Designing a minibinder against an F5/8 type C domain-containing protein

The target is an F5/8 type C domain-containing protein from a marine sediment metagenome.

Target sequence: MRDITIVEGKNELNVQLVPIALVGWVLPTGHIDPSGRWYNPEDAYDGNINTDANPSSSYYNQPLELTLDSPIYCNKVKICADSYDREHFDYCAANVKVEVYYDGAYHTIHSGLLGPDYDGYPARKLWVELLIPAGTKLVSKARIRWNILYLGIYFWEFNFWSEG

Starting binder, a 92-residue minibinder: MTPQERKQAETAARFAAALKKVFLGTIQNAQANPEKVVPPGGEPSPEVKRLERETEEIKRLKREAVARGDITLRQFRRALRKGLREATDAAQ

Modelled complex:
Amino acid sequence: MRDITIVEGKNELNVQLVPIALVGWVLPTGHIDPSGRWYNPEDAYDGNINTDANPSSSYYNQPLELTLDSPIYCNKVKICADSYDREHFDYCAANVKVEVYYDGAYHTIHSGLLGPDYDGYPARKLWVELLIPAGTKLVSKARIRWNILYLGIYFWEFNFWSEG
Amino acid sequence: MTPQERKQAETAARFAAALKKVFLGTIQNAQANPEKVVPPGGEPSPEVKRLERETEEIKRLKREAVARGDITLRQFRRALRKGLREATDAAQ
Repeated sequence: MRDITIVEGKNELNVQLVPIALVGWVLPTGHIDPSGRWYNPEDAYDGNINTDANPSSSYYNQPLELTLDSPIYCNKVKICADSYDREHFDYCAANVKVEVYYDGAYHTIHSGLLGPDYDGYPARKLWVELLIPAGTKLVSKARIRWNILYLGIYFWEFNFWSEG
Repeated sequence: MTPQERKQAETAARFAAALKKVFLGTIQNAQANPEKVVPPGGEPSPEVKRLERETEEIKRLKREAVARGDITLRQFRRALRKGLREATDAAQ
């Protein structure tokens, strides 16, 4: 059963005995980088679309895990990422795999392009919402990686949707 | 159509096909190794190293083809996007 949601604004009647879950986009609170190959991993969840987490170009498909301090009821996420083509010094559409952890395992919710193609400069920084196909789940973390070796990747931001 | 336009179209088609093959290979390698982690200080697998060599070869061939005028940079970028989309679709 979900907790009763209390709108921010100091309604204290229920605060002490019932966890308060806000409806809305929430940032990850931490990360795990098992390969140690991500530069600035915190930039994928610092709330600043102008900072990025990016992997070493030599080690494609290495995951960055994005964690929550406590699980939330979640039915979707949003991600902002672009690929980078060093040969042309252009950004292009990212091809990524996004997994969400629930029911004791990671489940893939997306693998492929994030939005329509483009190429150019500066990065378009398109937000893409991804539904959890199974509906609302109790989610504690997500995992991102990219599928294309030839291209670099910049993860600008990632959010979970809390249903409250 | 001029002979140069035909040459450029043929070159772009060959690059799109080569890019599709390499992109599909990297997607398939990722699919086959969903839990693979290369630990700190470790090396990529032989398969990843092979894919790396294939991508570097395409980059070299592209630079040479552009220098000869057999393809423009704009045409190559279109071939790259075509290869990426087709590989993504093929991996579904």

The structures and the verdicts below all come from computation, not from measured affinities, so whether any of these designs really binds is unknown.

1. Problem: The loop after the binder's first helix carries Pro34 and, a little further on, Gly42. What happens if Pro34 to Glu and Gly42 to Glu are made together? Solution: The pair is predicted to strengthen binding, and this variant becomes the new parent. Pro34 offers the target only a backbone hydrogen bond to Arg145. Glu34 keeps that bond and adds a side chain that lies against the target's Lys97 and forms a salt bridge with it, although the target's Glu99, also negative, is close by. At position 42 the backbone already bonds to the target's Arg37, and it now reaches Tyr59 as well. The new charge pairing with Lys97 is a likely reason for the gain, but the two changes arrive together, so this variant alone cannot divide the credit.

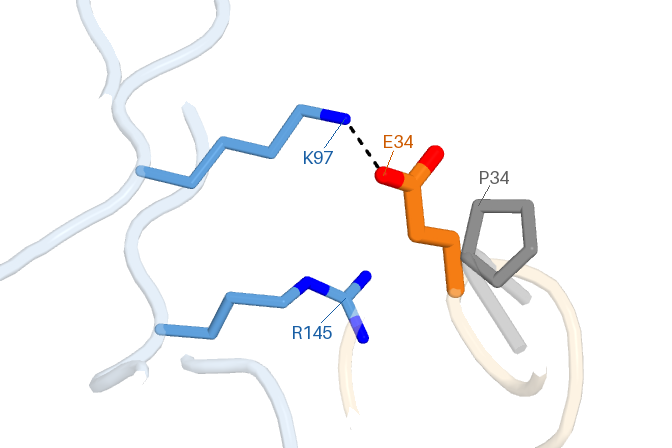
Close-up of Pro34 to Glu, with the old side chain in gray, the new one in orange and the target's Lys97 and Arg145 in blue. The close-ups each come from a single predicted structure, whose polar contacts are dashed; the description keeps to bonds found in a majority of the models.

2. Problem: Glu42 now sits in that loop. Does its length matter, or would the shorter acid do as well, through Glu42 to Asp? Solution: The change is predicted to be neutral, and the parent stays as it was. Both residues use their backbone to hydrogen-bond with the target's Arg37 and Tyr59, and neither side chain has a listed contact of its own. That probably explains the result: trimming a side chain that isn't engaged leaves the main interaction in place. Small shifts elsewhere, including a salt bridge lost between the binder's Arg81 and the target's Asp117, don't add up to a computed difference.

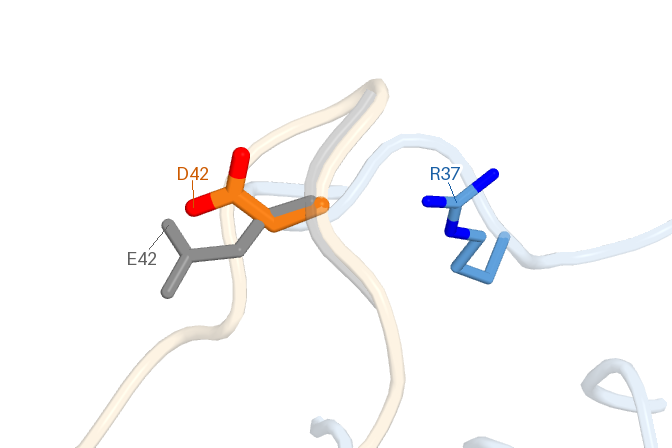
Close-up of Glu42 to Asp, with the target's Arg37.

3. Problem: Lys59 lies on the second helix, facing the target's Glu87 and Tyr150. Both lysine and arginine are positive, so does Lys59 to Arg make any difference? Solution: Computed binding goes up, and Arg59 is carried forward in the new parent. Lysine rests against Glu87 and Tyr150. Arginine keeps both contacts, and its side chain adds a hydrogen bond to the backbone of Tyr150. It also comes near the target's Arg86, a like charge that might be expected to count against it. The likeliest reason for the gain is that arginine's larger, more polar end group can hydrogen-bond while the rest of the side chain still covers the tyrosine. Neighboring contacts shift too, some gained and some lost around His88.

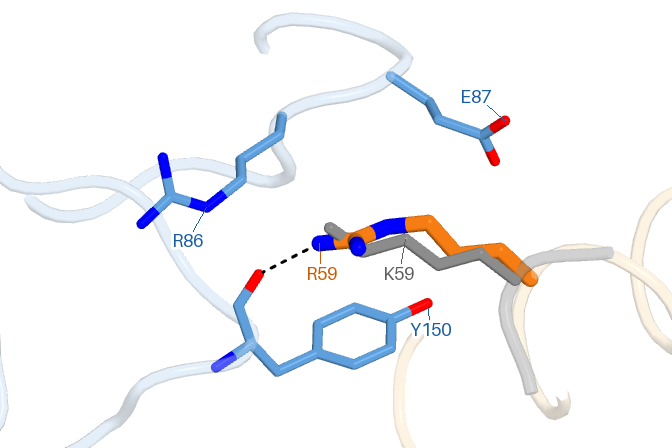
Close-up of Lys59 to Arg, with the target's Arg86, Glu87 and Tyr150.

4. Problem: If covering Tyr150 is what counts at position 59, a purely greasy side chain might serve. How does Arg59 to Ile fare? Solution: It is predicted to weaken binding, so the parent keeps Arg59. Isoleucine still touches Tyr150, but the contact with Glu87 and the hydrogen bond to the backbone of Tyr150 both disappear. Leu19 and Ile58, two other binder residues, also lose their packing against the same tyrosine. The change does remove the like-charge approach to Arg86, yet that relief doesn't make up for the losses. Taken with the previous variant, this suggests that the site wants a side chain that is both long and polar.

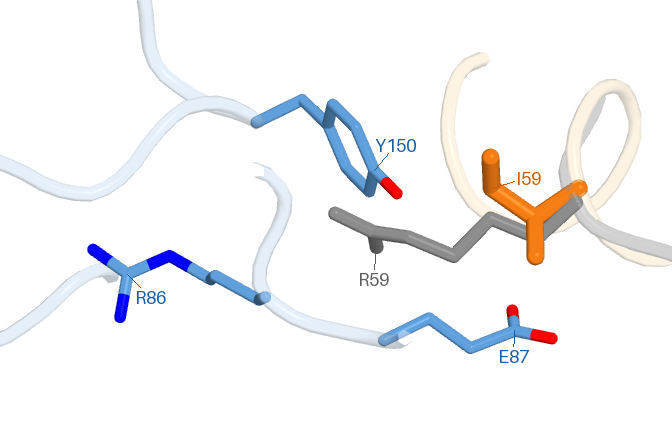
Close-up of Arg59 to Ile, with the target's Arg86, Glu87 and Tyr150.

5. Problem: On the third helix, Arg85 points toward the target's Asp117. Can a smaller ring take over that job, through Arg85 to His? Solution: The change is predicted to be deleterious, and the parent is kept. Arginine forms a salt bridge with Asp117. Histidine stays in touch with the same aspartate, packing on it and hydrogen-bonding to it, but the salt bridge is gone. Histidine is shorter and usually carries little positive charge near neutral pH, so a weaker attraction to the acid is a reasonable inference. A backbone hydrogen bond from the binder's Pro39 to the target's Arg37 is also lost, and it may contribute.

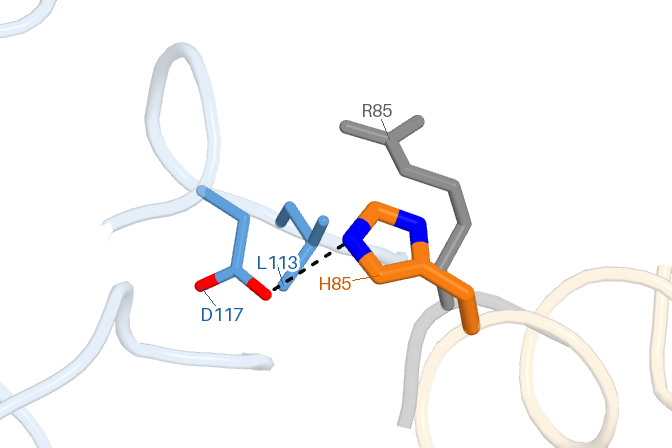
Close-up of Arg85 to His, with the target's Leu113 and Asp117.

6. Problem: Phe76, also on the third helix, sits at the margin of the interface near the target's Asp85 and Tyr150. Does adding a hydroxyl, through Phe76 to Tyr, help? Solution: The variant is predicted to be neutral, and the parent doesn't change. Phenylalanine makes only glancing contact with the two target residues. Tyrosine gains a hydrogen bond to Tyr150, which looks useful on paper but brings no computed advantage. One possible reason is that a single polar contact at a lightly used edge adds little, and the contacts don't settle the matter further.

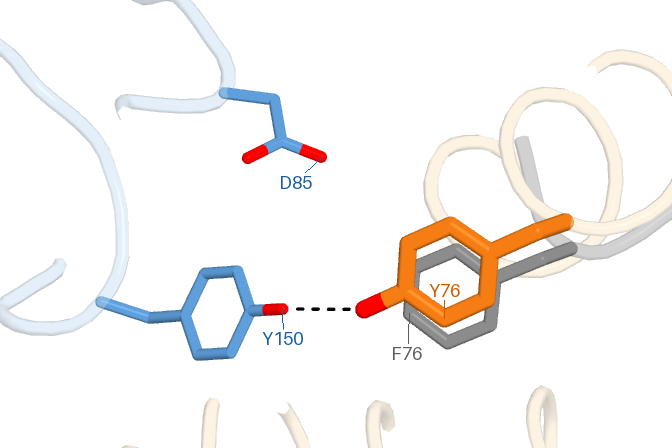
Close-up of Phe76 to Tyr, with the target's Asp85 and Tyr150.

7. Problem: Arg77, one turn of helix away from Arg81, forms a salt bridge with the target's Asp90. How much depends on it if Arg77 to Ala removes nearly the whole side chain? Solution: Very little, by this computation: the change is neutral, and the parent keeps its arginine. Alanine only grazes Asp90, and the salt bridge is gone. Opposite charges should attract, so a loss might have been expected. A salt bridge can, however, pay for itself poorly when both partners must give up water, which is one possible explanation here.

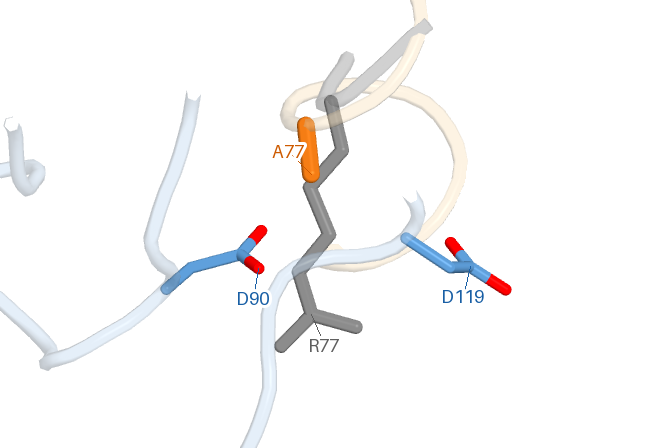
Close-up of Arg77 to Ala, with the target's Asp90 and Asp119.

8. Problem: Back in the long loop, Val37 rests on the target's Pro34 and Ser35, while Pro44 rests on Ser58 and Tyr59. What do Val37 to Gln and Pro44 to Leu do together? Solution: The pair is predicted to be unfavorable, and the parent stands. Gln37 keeps its contact with the target's Pro34 but loses Ser35. Leu44 keeps Ser58 but loses Tyr59. The first helix gains some contacts through Ala30, to the target's Asn61 and Asn147, without rescuing the design. Reduced packing at both sites is a plausible cause, though which change does more harm can't be told from this variant.

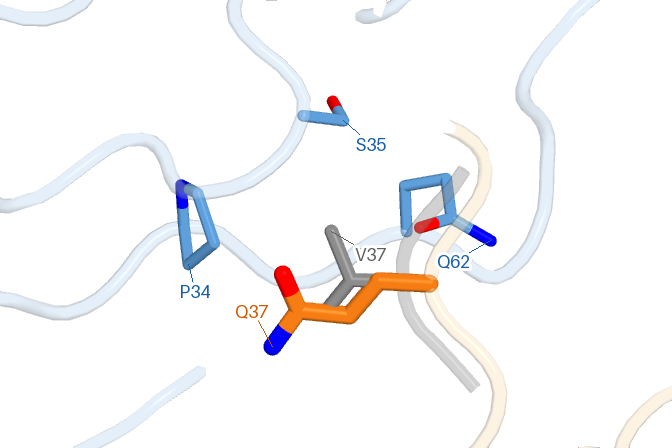
Close-up of Val37 to Gln, with the target's Pro34, Ser35 and Gln62.

9. Problem: Thr26, on the first helix, is surrounded by the target's Tyr60, Asn147 and Leu149. Does it matter if one methyl group is removed, through Thr26 to Ser? Solution: Yes, with a predicted gain, and Ser26 enters the new parent. Threonine packs on Tyr60 and Leu149, and its side chain hydrogen-bonds to the backbone of Asn147. Serine gives up the packing on Leu149 but keeps the bond to Asn147 and adds side-chain hydrogen bonds to Tyr60 and to the backbone of Leu149. The backbone bond from position 26 to Tyr60 is present in both. A likely reason is that the smaller residue keeps the hydroxyl while fitting more easily into a polar, crowded spot.

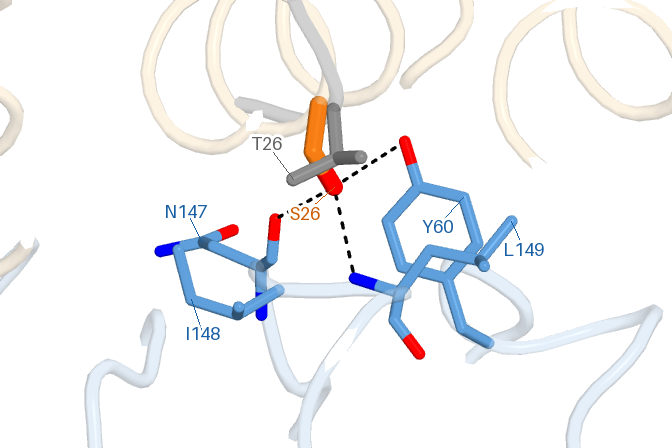
Close-up of Thr26 to Ser, with the target's Tyr60, Asn147, Ile148 and Leu149.

10. Problem: The binder's last residue, Gln92, hydrogen-bonds through its side chain to the backbone of the target's Ser111. Does a positive charge do better there, through Gln92 to Lys? Solution: The change is predicted to be neutral, and the parent is unchanged. Lysine makes no lasting contact with the target, so the hydrogen bond is simply lost. That this costs nothing in the computation suggests the bond contributes little, perhaps because a chain end tends to be mobile.

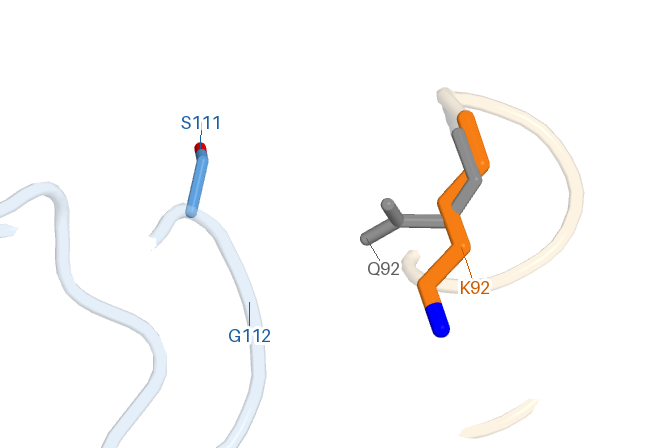
Close-up of Gln92 to Lys, with the target's Ser111 and Gly112.

11. Problem: Ile27 on the first helix packs against the target's Ile148, and Arg77 on the third helix faces Asp90 and Asp119. What follows from Ile27 to Asp and Arg77 to Val together? Solution: A large predicted loss, and the parent is retained. Asp27 trades the contact with Ile148 for hydrogen bonds and packing with Asn147. Val77 still touches Asp90 but gives up salt bridges with both aspartates. Because Arg77 to Ala alone is neutral in an earlier parent, the heavier suspicion falls on Asp27, where a charged side chain replaces a greasy one beside a greasy target residue. Valine at 77 was never tried alone, so this remains an inference.

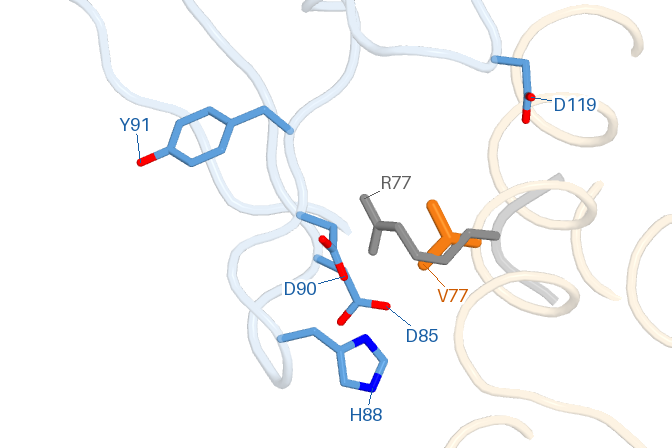
Close-up of Arg77 to Val, with the target's Asp85, His88, Asp90, Tyr91 and Asp119.

12. Problem: Leu80, on the third helix, packs on the target's Leu151. Would a larger aromatic side chain cover more, through Leu80 to Phe? Solution: No: computed binding goes down sharply, and the parent keeps Leu80. Phenylalanine still packs on Leu151 but gains no new partner. Meanwhile Arg81, next door, loses its packing on the target's Tyr118 and Asp119, and Lys36 loses a backbone hydrogen bond to Gln62. The bulkier ring may be too large for this position and disturb its surroundings, although the listed contacts alone hardly account for so large a drop.

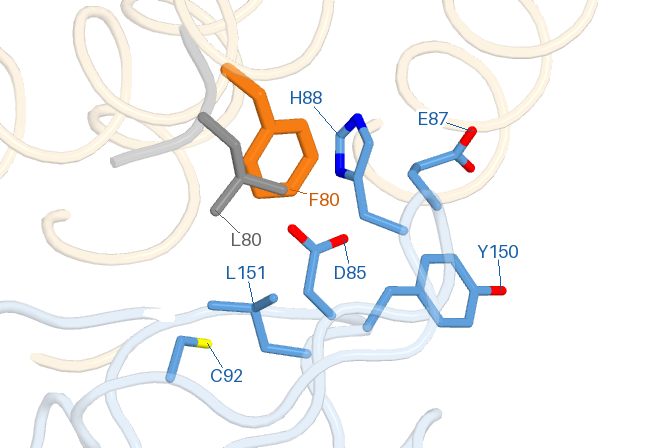
Close-up of Leu80 to Phe, with the target's Asp85, Glu87, His88, Cys92, Tyr150 and Leu151.

13. Problem: Can greasy residues be swapped for other greasy ones, with Ile27 to Met on the first helix and Leu84 to Ile on the third? Solution: Together they are predicted to weaken binding, and the parent holds. Met27 keeps Ile148 and also touches Asn147. Ile84 keeps the target's Leu151 but loses Leu113 and Ile148, and nearby Thr88 loses its packing on Gly112 and Leu113. The thinner packing around position 84 is a likely contributor, but the pair was not separated, so methionine can't be cleared.

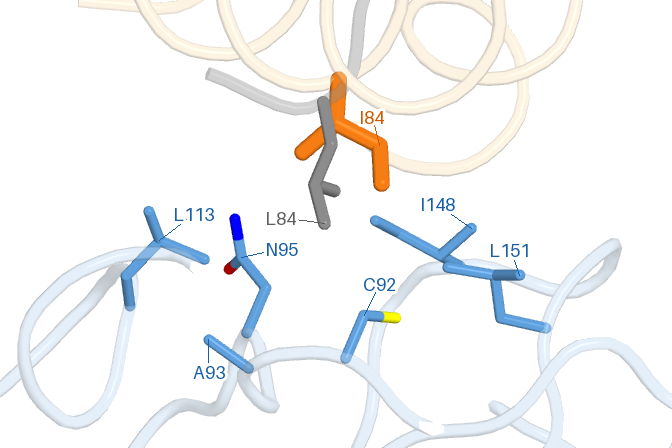
Close-up of Leu84 to Ile, with the target's Cys92, Ala93, Asn95, Leu113, Ile148 and Leu151.

14. Problem: Glu35, beside Glu34 in the loop, forms a salt bridge with the target's Arg143 while lying close to the like-charged Glu99. What does the shorter acid do, through Glu35 to Asp? Solution: It is predicted to be neutral, and the parent remains. Aspartate only brushes Arg143, so the salt bridge goes, but so does the approach to Glu99. The lost attraction and the relieved repulsion may roughly cancel.

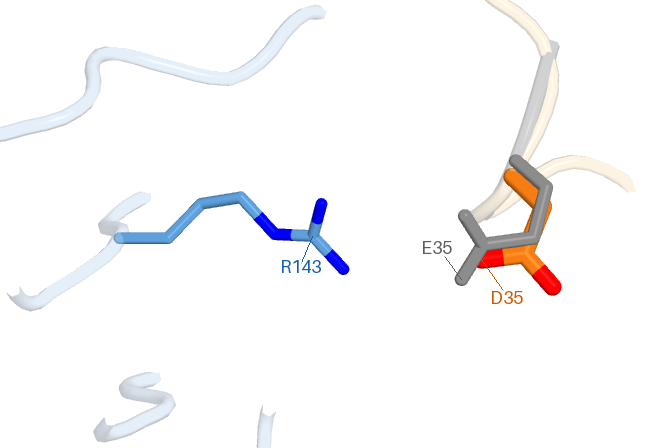
Close-up of Glu35 to Asp, with the target's Arg143.

15. Problem: Glu42 came in together with Glu34. Is it needed, or can Glu42 to Gly restore the original residue? Solution: The reversal is predicted to be neutral, and the parent is left as it is. Glycine makes the same backbone hydrogen bonds to the target's Arg37 and Tyr59. Since position 42 seems indifferent to its side chain, most of the gain from the first pair probably belongs to Glu34.

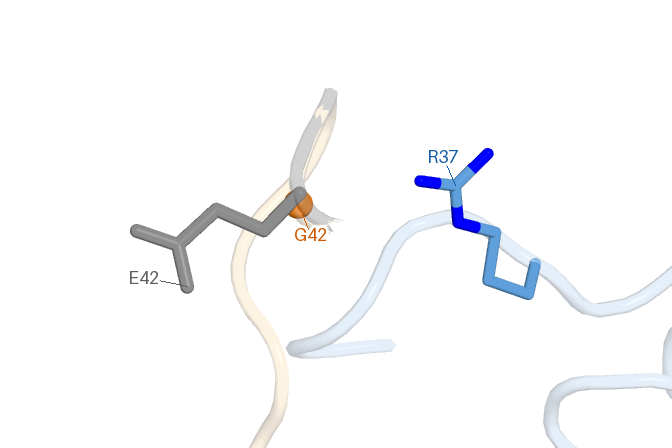
Close-up of Glu42 to Gly, with the target's Arg37.

The best design overall is therefore the parent that gained Ser26, which also carries Glu34, Glu42 and Arg59. Against the starting binder, its predicted gain is large.

Final design: MTPQERKQAETAARFAAALKKVFLGSIQNAQANEEKVVPPGEEPSPEVKRLERETEEIRRLKREAVARGDITLRQFRRALRKGLREATDAAQ

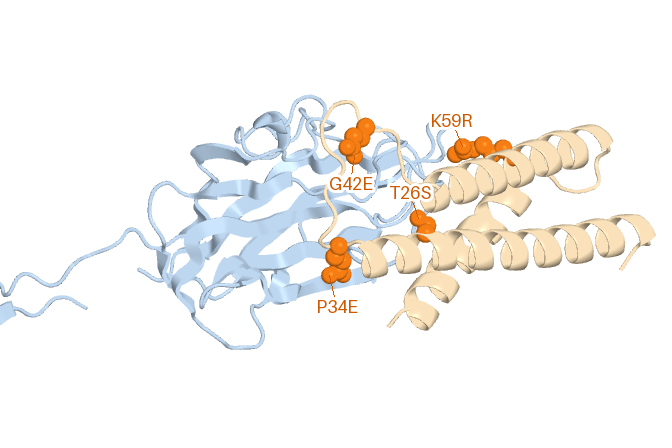
The whole final complex, with the target in pale blue, the binder in pale orange and the side chains that differ from the start as orange spheres.

What this target wants from a binder

The predictions favor a greasy core with well-placed polar contacts around it. At the core, the binder's Ile27, Leu80 and Leu84 meet the target's Ile148, Leu151 and Leu113. Leucine is favored over phenylalanine at 80. Aspartate at 27 is best avoided, and Ile27 and Leu84 are best left alone, though both were tested only in pairs.

Around that core, position 26 favors a small hydroxyl residue, with serine ahead of threonine. Position 59 favors arginine, which covers Tyr150 and hydrogen-bonds to its backbone; lysine is predicted to be weaker, and isoleucine falls short of arginine. Position 85 favors arginine over histidine opposite Asp117. Position 34 appears to favor glutamate, which can pair with Lys97. In the loop, Val37 and Pro44 are safer kept, with the same caution about a paired test.

Other positions leave more freedom. Position 42 accepts glycine, aspartate or glutamate, seemingly because its backbone does the work. Single changes at 35, 76, 77 and 92 are also predicted to be neutral, even where a salt bridge or hydrogen bond is lost. The wider lesson is that a contact's presence doesn't show its worth: these predictions favor protecting the greasy core first, then adding polar groups where they keep the existing packing or give up little of it.